# Editing a nanobody against a Bacillales acyl-CoA hydrolase

The surface that this nanobody covered on an acyl-CoA hydrolase from Bacillales combined strands bearing valine, threonine and serine, neighbouring loops containing glycine, lysine and proline, and a helix at the end of the target sequence. All structures and outcomes here were computed, so experiments might show different effects on binding.

Target sequence: MRTIQAHLILPPDTNHHGTIFGGKVLAYIDEVAAITSMKYSGGNTVTVSIDSVDFLSPARVGDILELEGTVVYTGKTSLTVFVRVTAFQVETGESTLTTESFVTMVAVDEGGKPREVPQIVIETEEQRLLYEQVKLRRELKGK

Starting nanobody: EVQLVESGGGVVQPGGSLRLSCVASRIEWDIVVHAWYRQTPGNQRDWLATIITVGIPFYADSVKGRFTVSRDNAKNTVYLQMNSLRPEDTALYYCRDVYYDYWGQGTLVTVSS

This is the structural model for those sequences.
Amino acid sequence: MRTIQAHLILPPDTNHHGTIFGGKVLAYIDEVAAITSMKYSGGNTVTVSIDSVDFLSPARVGDILELEGTVVYTGKTSLTVFVRVTAFQVETGESTLTTESFVTMVAVDEGGKPREVPQIVIETEEQRLLYEQVKLRRELKGK
Amino acid sequence: EVQLVESGGGVVQPGGSLRLSCVASRIEWDIVVHAWYRQTPGNQRDWLATIITVGIPFYADSVKGRFTVSRDNAKNTVYLQMNSLRPEDTALYYCRDVYYDYWGQGTLVTVSS
Repeated sequence: MRTIQAHLILPPDTNHHGTIFGGKVLAYIDEVAAITSMKYSGGNTVTVSIDSVDFLSPARVGDILELEGTVVYTGKTSLTVFVRVTAFQVETGESTLTTESFVTMVAVDEGGKPREVPQIVIETEEQRLLYEQVKLRRELKGK
Repeated sequence: EVQLVESGGGVVQPGGSLRLSCVASRIEWDIVVHAWYRQTPGNQRDWLATIITVGIPFYADSVKGRFTVSRDNAKNTVYLQMNSLRPEDTALYYCRDVYYDYWGQGTLVTVSS
């Protein structure tokens, strides 16, 4: 399951240098991850963590911020959404990677009971690499 | 491997109270979404309560009003306060780290006169 959102960066979204607020990008990342996980699992999800948000390049007023969320790992009642954020510069036609993030979600029903999620089926090499990356992170963190 | 350790089980009369505790075997291990379950012989584990990071609790209808789940962040410990216990609450009680799907070995609660 893939979710794509795009946002025109407007002056209220930016600091006095015309760069989008980092907190605004985080809010977009959380929203895309929630939508992606809800559509994939068919119900409510709760955000556990948003990992590795390093802003690799600035996104500025007038750019189009594009966010793509993809489910890349599933546990029994949890899942990880990989969110890729790019800034498209309208005048140059160039896109630059702003950040990538792994967002950990837990699936719950309306009463707050943990619920099982469909297990990801790995069909491509890219899916396998991302799955193994998440698995390794989980093993190393011990969380 | 991280193990969850339940404690506080025991024998109590009907109407009595017990408080169960759940800690990780490693002191630095944080349980972000925690749940309590119980199991009687020959049955699947029954969900009782969930508590998420910000302390918001959820309960199964069968225990709502009698059981309270809480978290002491300073001790990284999750509790299940069980009041007004009934013979049908007799079971092996488990805590679970919902994200990692780690389970404890369980603590036995027996409610009998």

Residues are numbered sequentially along each chain, without an antibody numbering scheme. Each variant carried one edit and was compared with its parent, the best design up to that point.

## V98->N

Against the starting design, V98->N was predicted to leave binding about unchanged, and it was not kept. In CDR3, V98 had packed against target V106 and P114 while its backbone hydrogen-bonded to target T77. The polar asparagine kept that bond and added its own to T77, but no longer reached V106. Nearby, binder R96 lost its bond to T77, binder Y99 let go of target S78, and binder D101 gained a bond to the backbone of target K76. Gains and losses appeared to cancel.

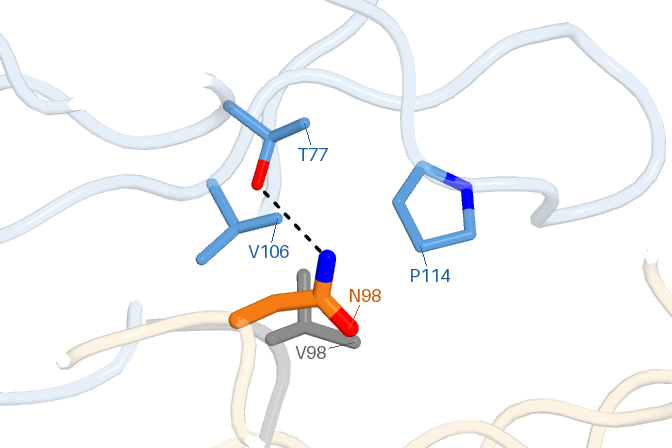
V98->N beside target T77, V106 and P114, with the old side chain gray, the new one orange and target residues blue. Here and below, any dashes link polar atoms that lie close in one sampled model; the text goes by what most predictions agree on, which may be fewer bonds.

## Y99->F

With Y99->F in place, the binder was predicted to underperform the parent and was set aside. This CDR3 tyrosine had packed against target S78, T104 and R138, bonding to R138 through its side chain and to S78 through its backbone. Phenylalanine, which lacks the hydroxyl, kept the packing but lost those bonds, and its backbone bonded to R138 instead. One reading is that it retained the bulk of a ring without the polar contacts that helped accommodate it.

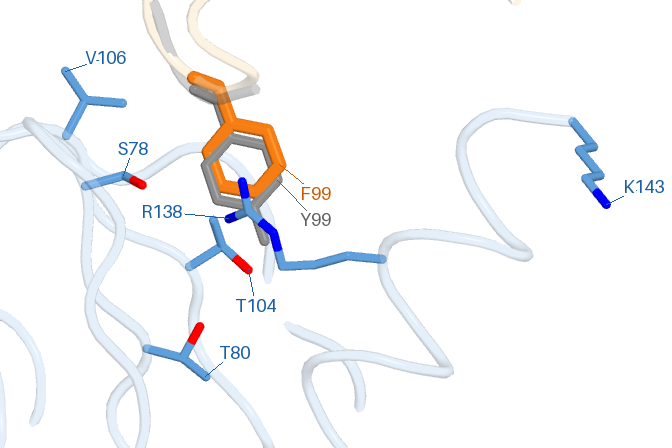
Y99->F with target S78, T104, V106 and R138.

## V98->I

According to the model, V98->I likely had little effect on binding, so valine stayed. Isoleucine is one carbon larger and, like valine, branches next to the backbone. It preserved the packing on target V106 and P114 and the backbone bond to target T77. Binder R96 lost its bond to T77 and binder Y99 its packing on target S78, with no evident net cost.

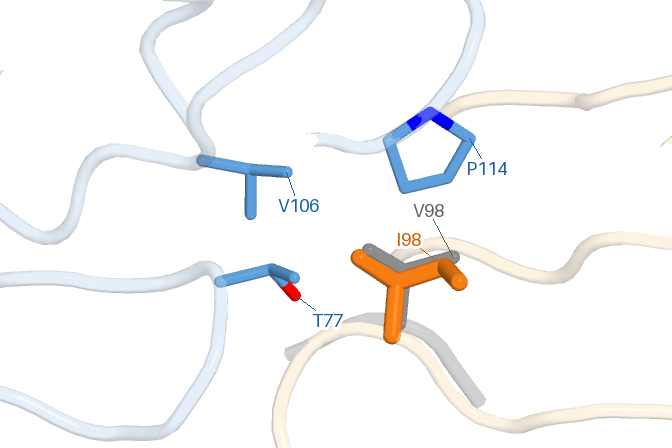
V98->I with target T77, V106 and P114.

## V98->L

The V98->L variant gained predicted affinity and became the parent. Leucine had the same partners as valine, packing on target V106 and P114 and bonding through its backbone to target T77. Binder R96 again lost its bond to T77, while binder Y99 lost its packing on target S78 and its side-chain bond to target R138.

These contacts did not explain the gain. Leucine branches farther from the backbone than its isomer isoleucine, so its shape may have fitted the nonpolar patch more closely.

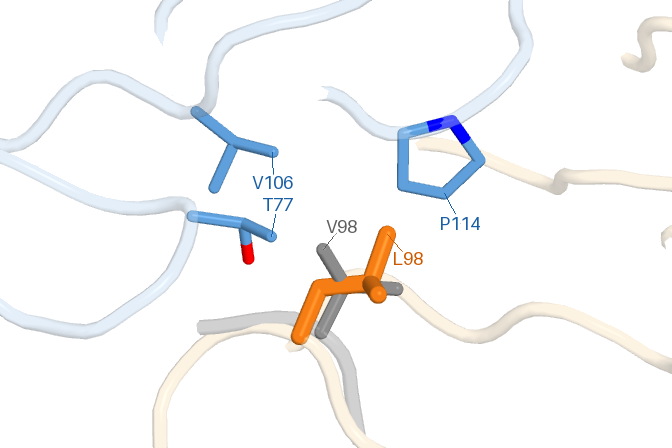
V98->L with target T77, V106 and P114.

## F58->Y

Predicted binding by the F58->Y variant resembled that of the parent, which was retained. In CDR2, either ring lay against target G111 and G112. Glycines leave the backbone exposed as a flat surface for a ring, and the added hydroxyl found no bonding partner. Binder I52 gained packing on target V46 without a clear benefit.

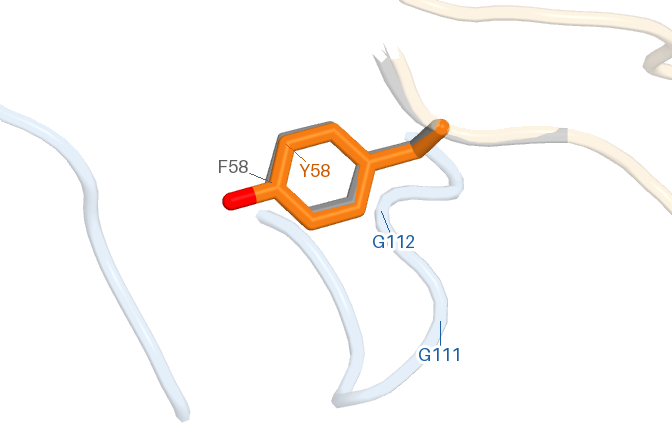
F58->Y with target G111 and G112.

## R26->F

Against the parent, R26->F was predicted to leave an equally good binder, and it was not adopted. The CDR1 arginine had packed against target K143, whereas phenylalanine only grazed G142 and K143. Binder I52 again met target V46. Exchanging a charged chain for a ring made so little difference that this contact at the target's end was probably a minor one.

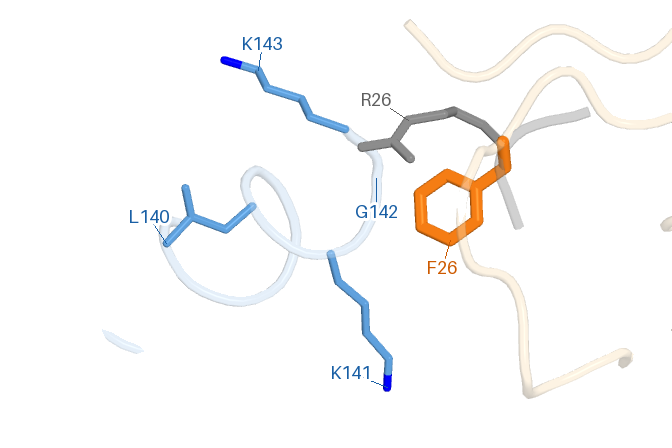
R26->F with target K141, G142 and K143.

## Y100->K

With Y100->K in place, the binder fell far below the parent in predicted binding and was discarded. This CDR3 tyrosine had packed against target R138 and G142 and hydrogen-bonded to their backbones. Lysine kept only the bond to R138, and binder L98 lost its backbone bond to target T77. New contacts from binder E28, I52 and T53, to target K143, V46 and V48 respectively, did not compensate. Losing the ring probably hurt, as may placing a positive charge near target R138 and K141.

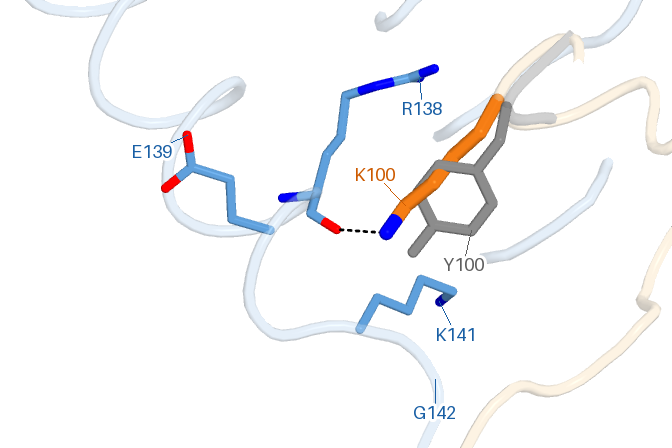
Y100->K with target R138, E139, K141 and G142.

## Y99->V

The model indicated that Y99->V likely enhanced binding, and the edit was carried forward alongside L98. In this parent, Y99 packed on target T104 and R138 and bonded to R138 through its backbone. Valine gave up the packing on R138 but kept the rest, reached target V48 and restored the backbone bond to target S78. Binder V2 gained a backbone bond to target G142 and binder W29 packed on K141 and G142, although binder Y100 lost its bonds to the target helix.

A compact side chain may have let the loop settle against the strands. Valine, like phenylalanine, has no hydroxyl, so that group was evidently dispensable when the ring went too, at least beside L98.

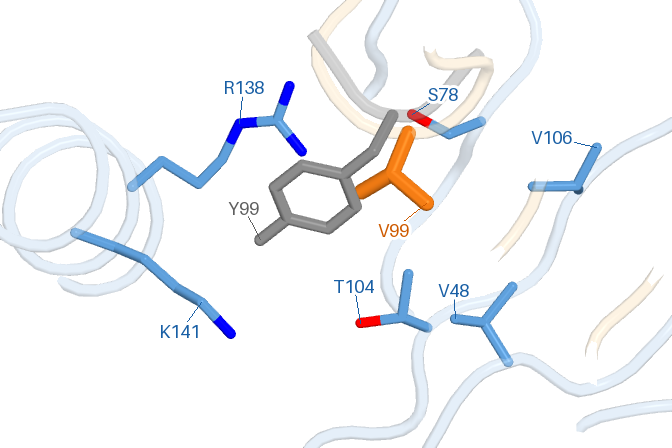
Y99->V with target V48, S78, T104 and R138.

## F58->Y alongside L98 and V99

On the new parent, the F58->Y variant roughly kept its predicted affinity and was again left behind. Tyrosine covered target G111 and G112 just as phenylalanine had. The altered CDR3 had apparently created no use for a hydroxyl at this part of CDR2.

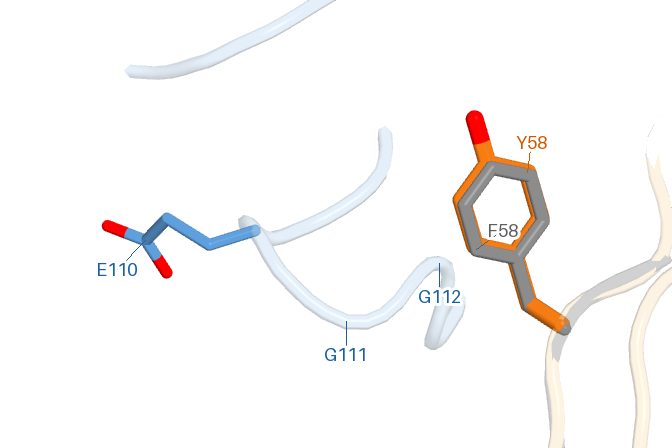
F58->Y with target E110, G111 and G112.

## I31->D

Modelled binding by the I31->D variant was close to that of the parent, so isoleucine remained. This CDR1 residue had made no lasting contact with the target, and aspartate merely brushed target V48 and S49. Binder R26 lost a bond to the backbone of target K143, and binder W29 lost its packing on K141 and G142. These CDR1 contacts therefore seemed to contribute little.

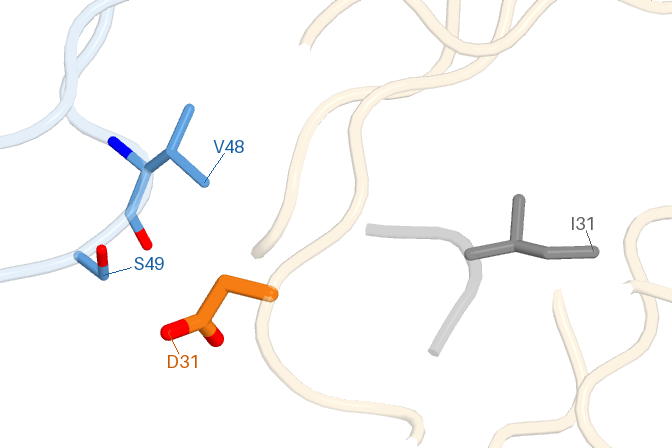
I31->D with target V48 and S49, the old binder laid onto the new pose.

## L98->W

Against the parent, L98->W was predicted to leave a far poorer binder, and leucine was retained. Leucine had rested on target V106 and P114 with its backbone bonded to target T77. With tryptophan, the model could not place the binder reliably, so no new contacts could be read. Since valine, asparagine, isoleucine and leucine had all been accommodated, the large indole ring probably exceeded the space available.

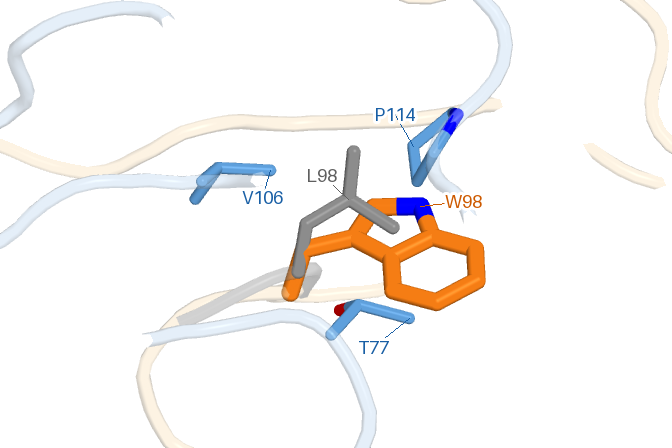
L98->W with target T77, V106 and P114.

## F58->W

With F58->W in place, the binder was predicted to match the parent, which stayed in use. Tryptophan packed on the same target residues as phenylalanine, G111 and G112. The ring that was poorly tolerated at binder position 98 was harmless here, suggesting an open surface where extra bulk neither clashed nor found more to cover.

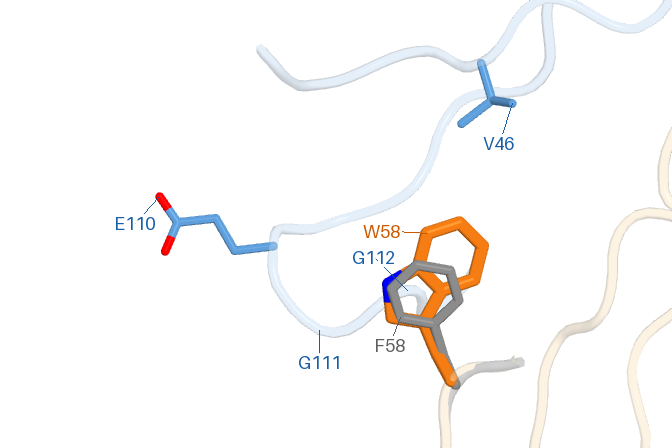
F58->W with target V46, E110, G111 and G112.

## R96->G

By the model's account, R96->G likely diminished binding, and it was dropped. The CDR3 arginine had only skimmed target K76, T77 and P114, and glycine made no lasting contact. However, binder L98 lost its backbone bond to target T77 and binder D101 its packing on K76, while binder R26 gained a bond to the backbone of target K141. Arginine may have supported the shape of CDR3, which a flexible glycine would hold less well.

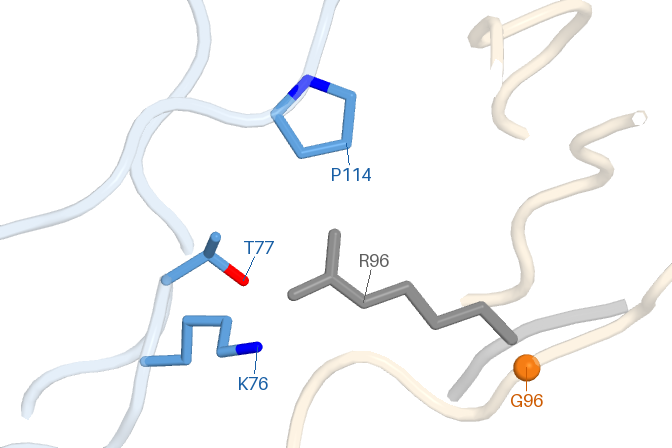
R96->G with target K76, T77 and P114.

## T53->S

The T53->S variant kept about the same predicted affinity and did not replace the parent. In CDR2, threonine had lightly touched target T47 and V48. Serine, a methyl group smaller, made no persistent contact, and binder W29 lost its packing on target G142. Neither loss appeared to matter much.

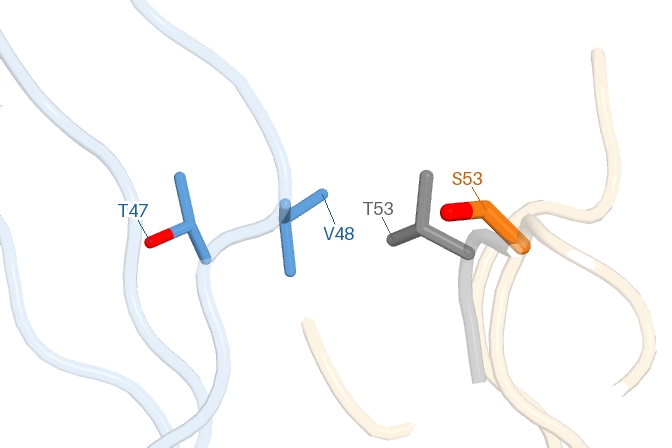
T53->S with target T47 and V48.

## Y59->Q

Computed binding by the Y59->Q variant resembled that of the parent, and tyrosine was kept. This CDR2 residue had just reached target G111, and glutamine did not stay in contact with the target. Unlike its neighbour F58, it lay at the margin of the interface, which probably explained why its ring could be spared.

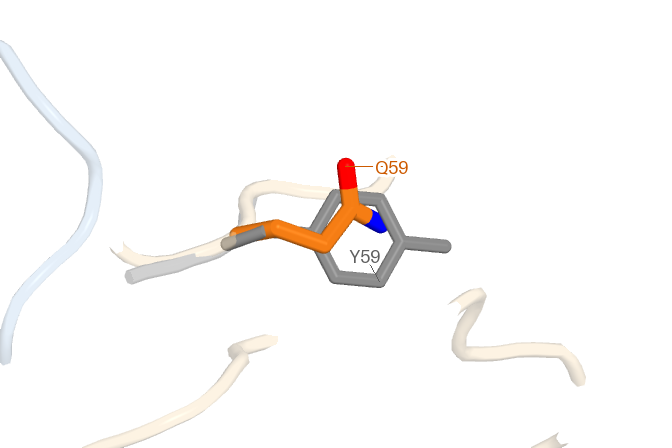
Y59->Q, with no target residue close enough to be drawn.

## D101->W

Against the parent, D101->W was predicted to leave a much poorer binder, and it was rejected. The CDR3 aspartate had packed against target K76. Tryptophan kept that contact and extended to T77, so the packing alone did not explain the loss. The edit removed a negative charge beside a lysine, and that attraction may have been worth more than the added surface.

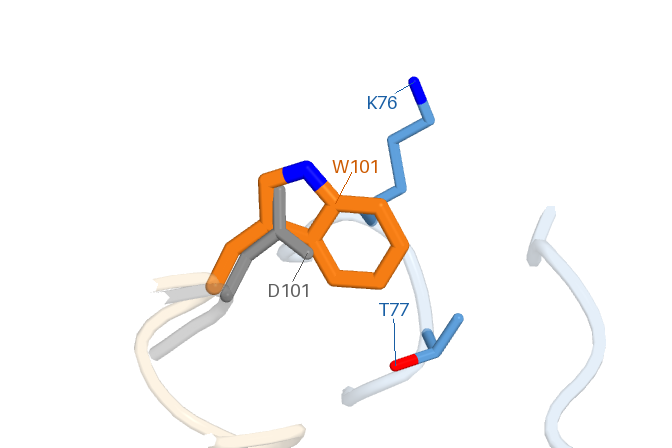
D101->W with target K76 and T77.

## D101->L

With D101->L in place, the binder was predicted to underperform the parent by a wide margin, and aspartate stayed. Where aspartate had lain against target K76, leucine yielded no dependable model of the complex. Leucine is much nearer to aspartate in size than tryptophan is, so bulk alone was an unlikely cause. Both replacements pointed to a need for charge or polarity, whether to complement K76 or to shape the loop.

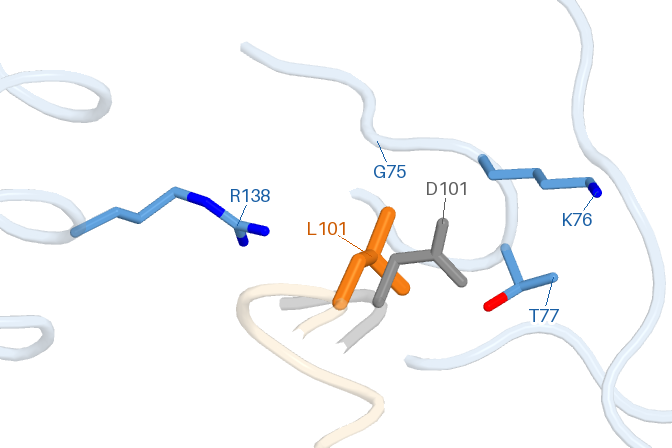
D101->L with target G75, K76, T77 and R138.

## The final design

The best design carried V98->L and Y99->V. It was predicted to bind far better than the starting nanobody, and its interface was modelled with confidence.

Final nanobody: EVQLVESGGGVVQPGGSLRLSCVASRIEWDIVVHAWYRQTPGNQRDWLATIITVGIPFYADSVKGRFTVSRDNAKNTVYLQMNSLRPEDTALYYCRDLVYDYWGQGTLVTVSS

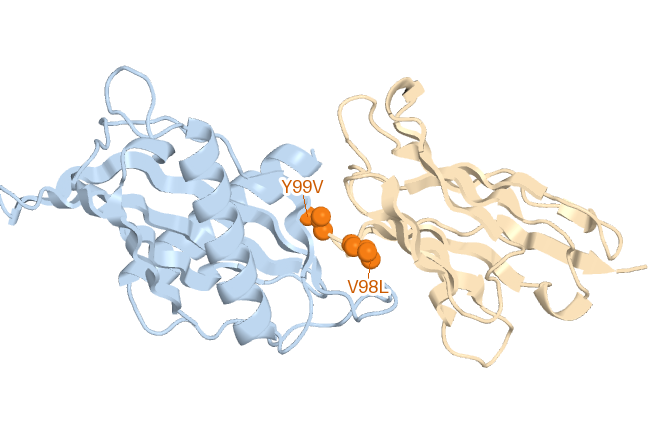
The final complex, with the target pale blue, the binder pale orange and the side chains that differ from the start as orange spheres.

## What this target wants from a binder

The predictions favored a closely fitted CDR3. They preferred leucine at binder position 98, over target V106 and P114, and a compact valine at 99, against target V48 and T104, with the backbone of this pair bonded to target T77, S78 and R138. They also favored keeping the binder's Y100 ring on target R138, its acidic D101 beside target K76, and its R96, probably as support for the loop.

Outside CDR3, any of the aromatic rings tried at binder position 58 served to cover target G111 and G112, and positions 26, 31, 53 and 59 tolerated the edits made there. Binder V32 and V33 on the target strands, and W47 and T50 at the loop around target G112, also formed part of the interface but were never varied.

The predictions argued most strongly against tryptophan at binder position 98, lysine at 100 and hydrophobic replacements at 101, and also against phenylalanine at 99 and glycine at 96.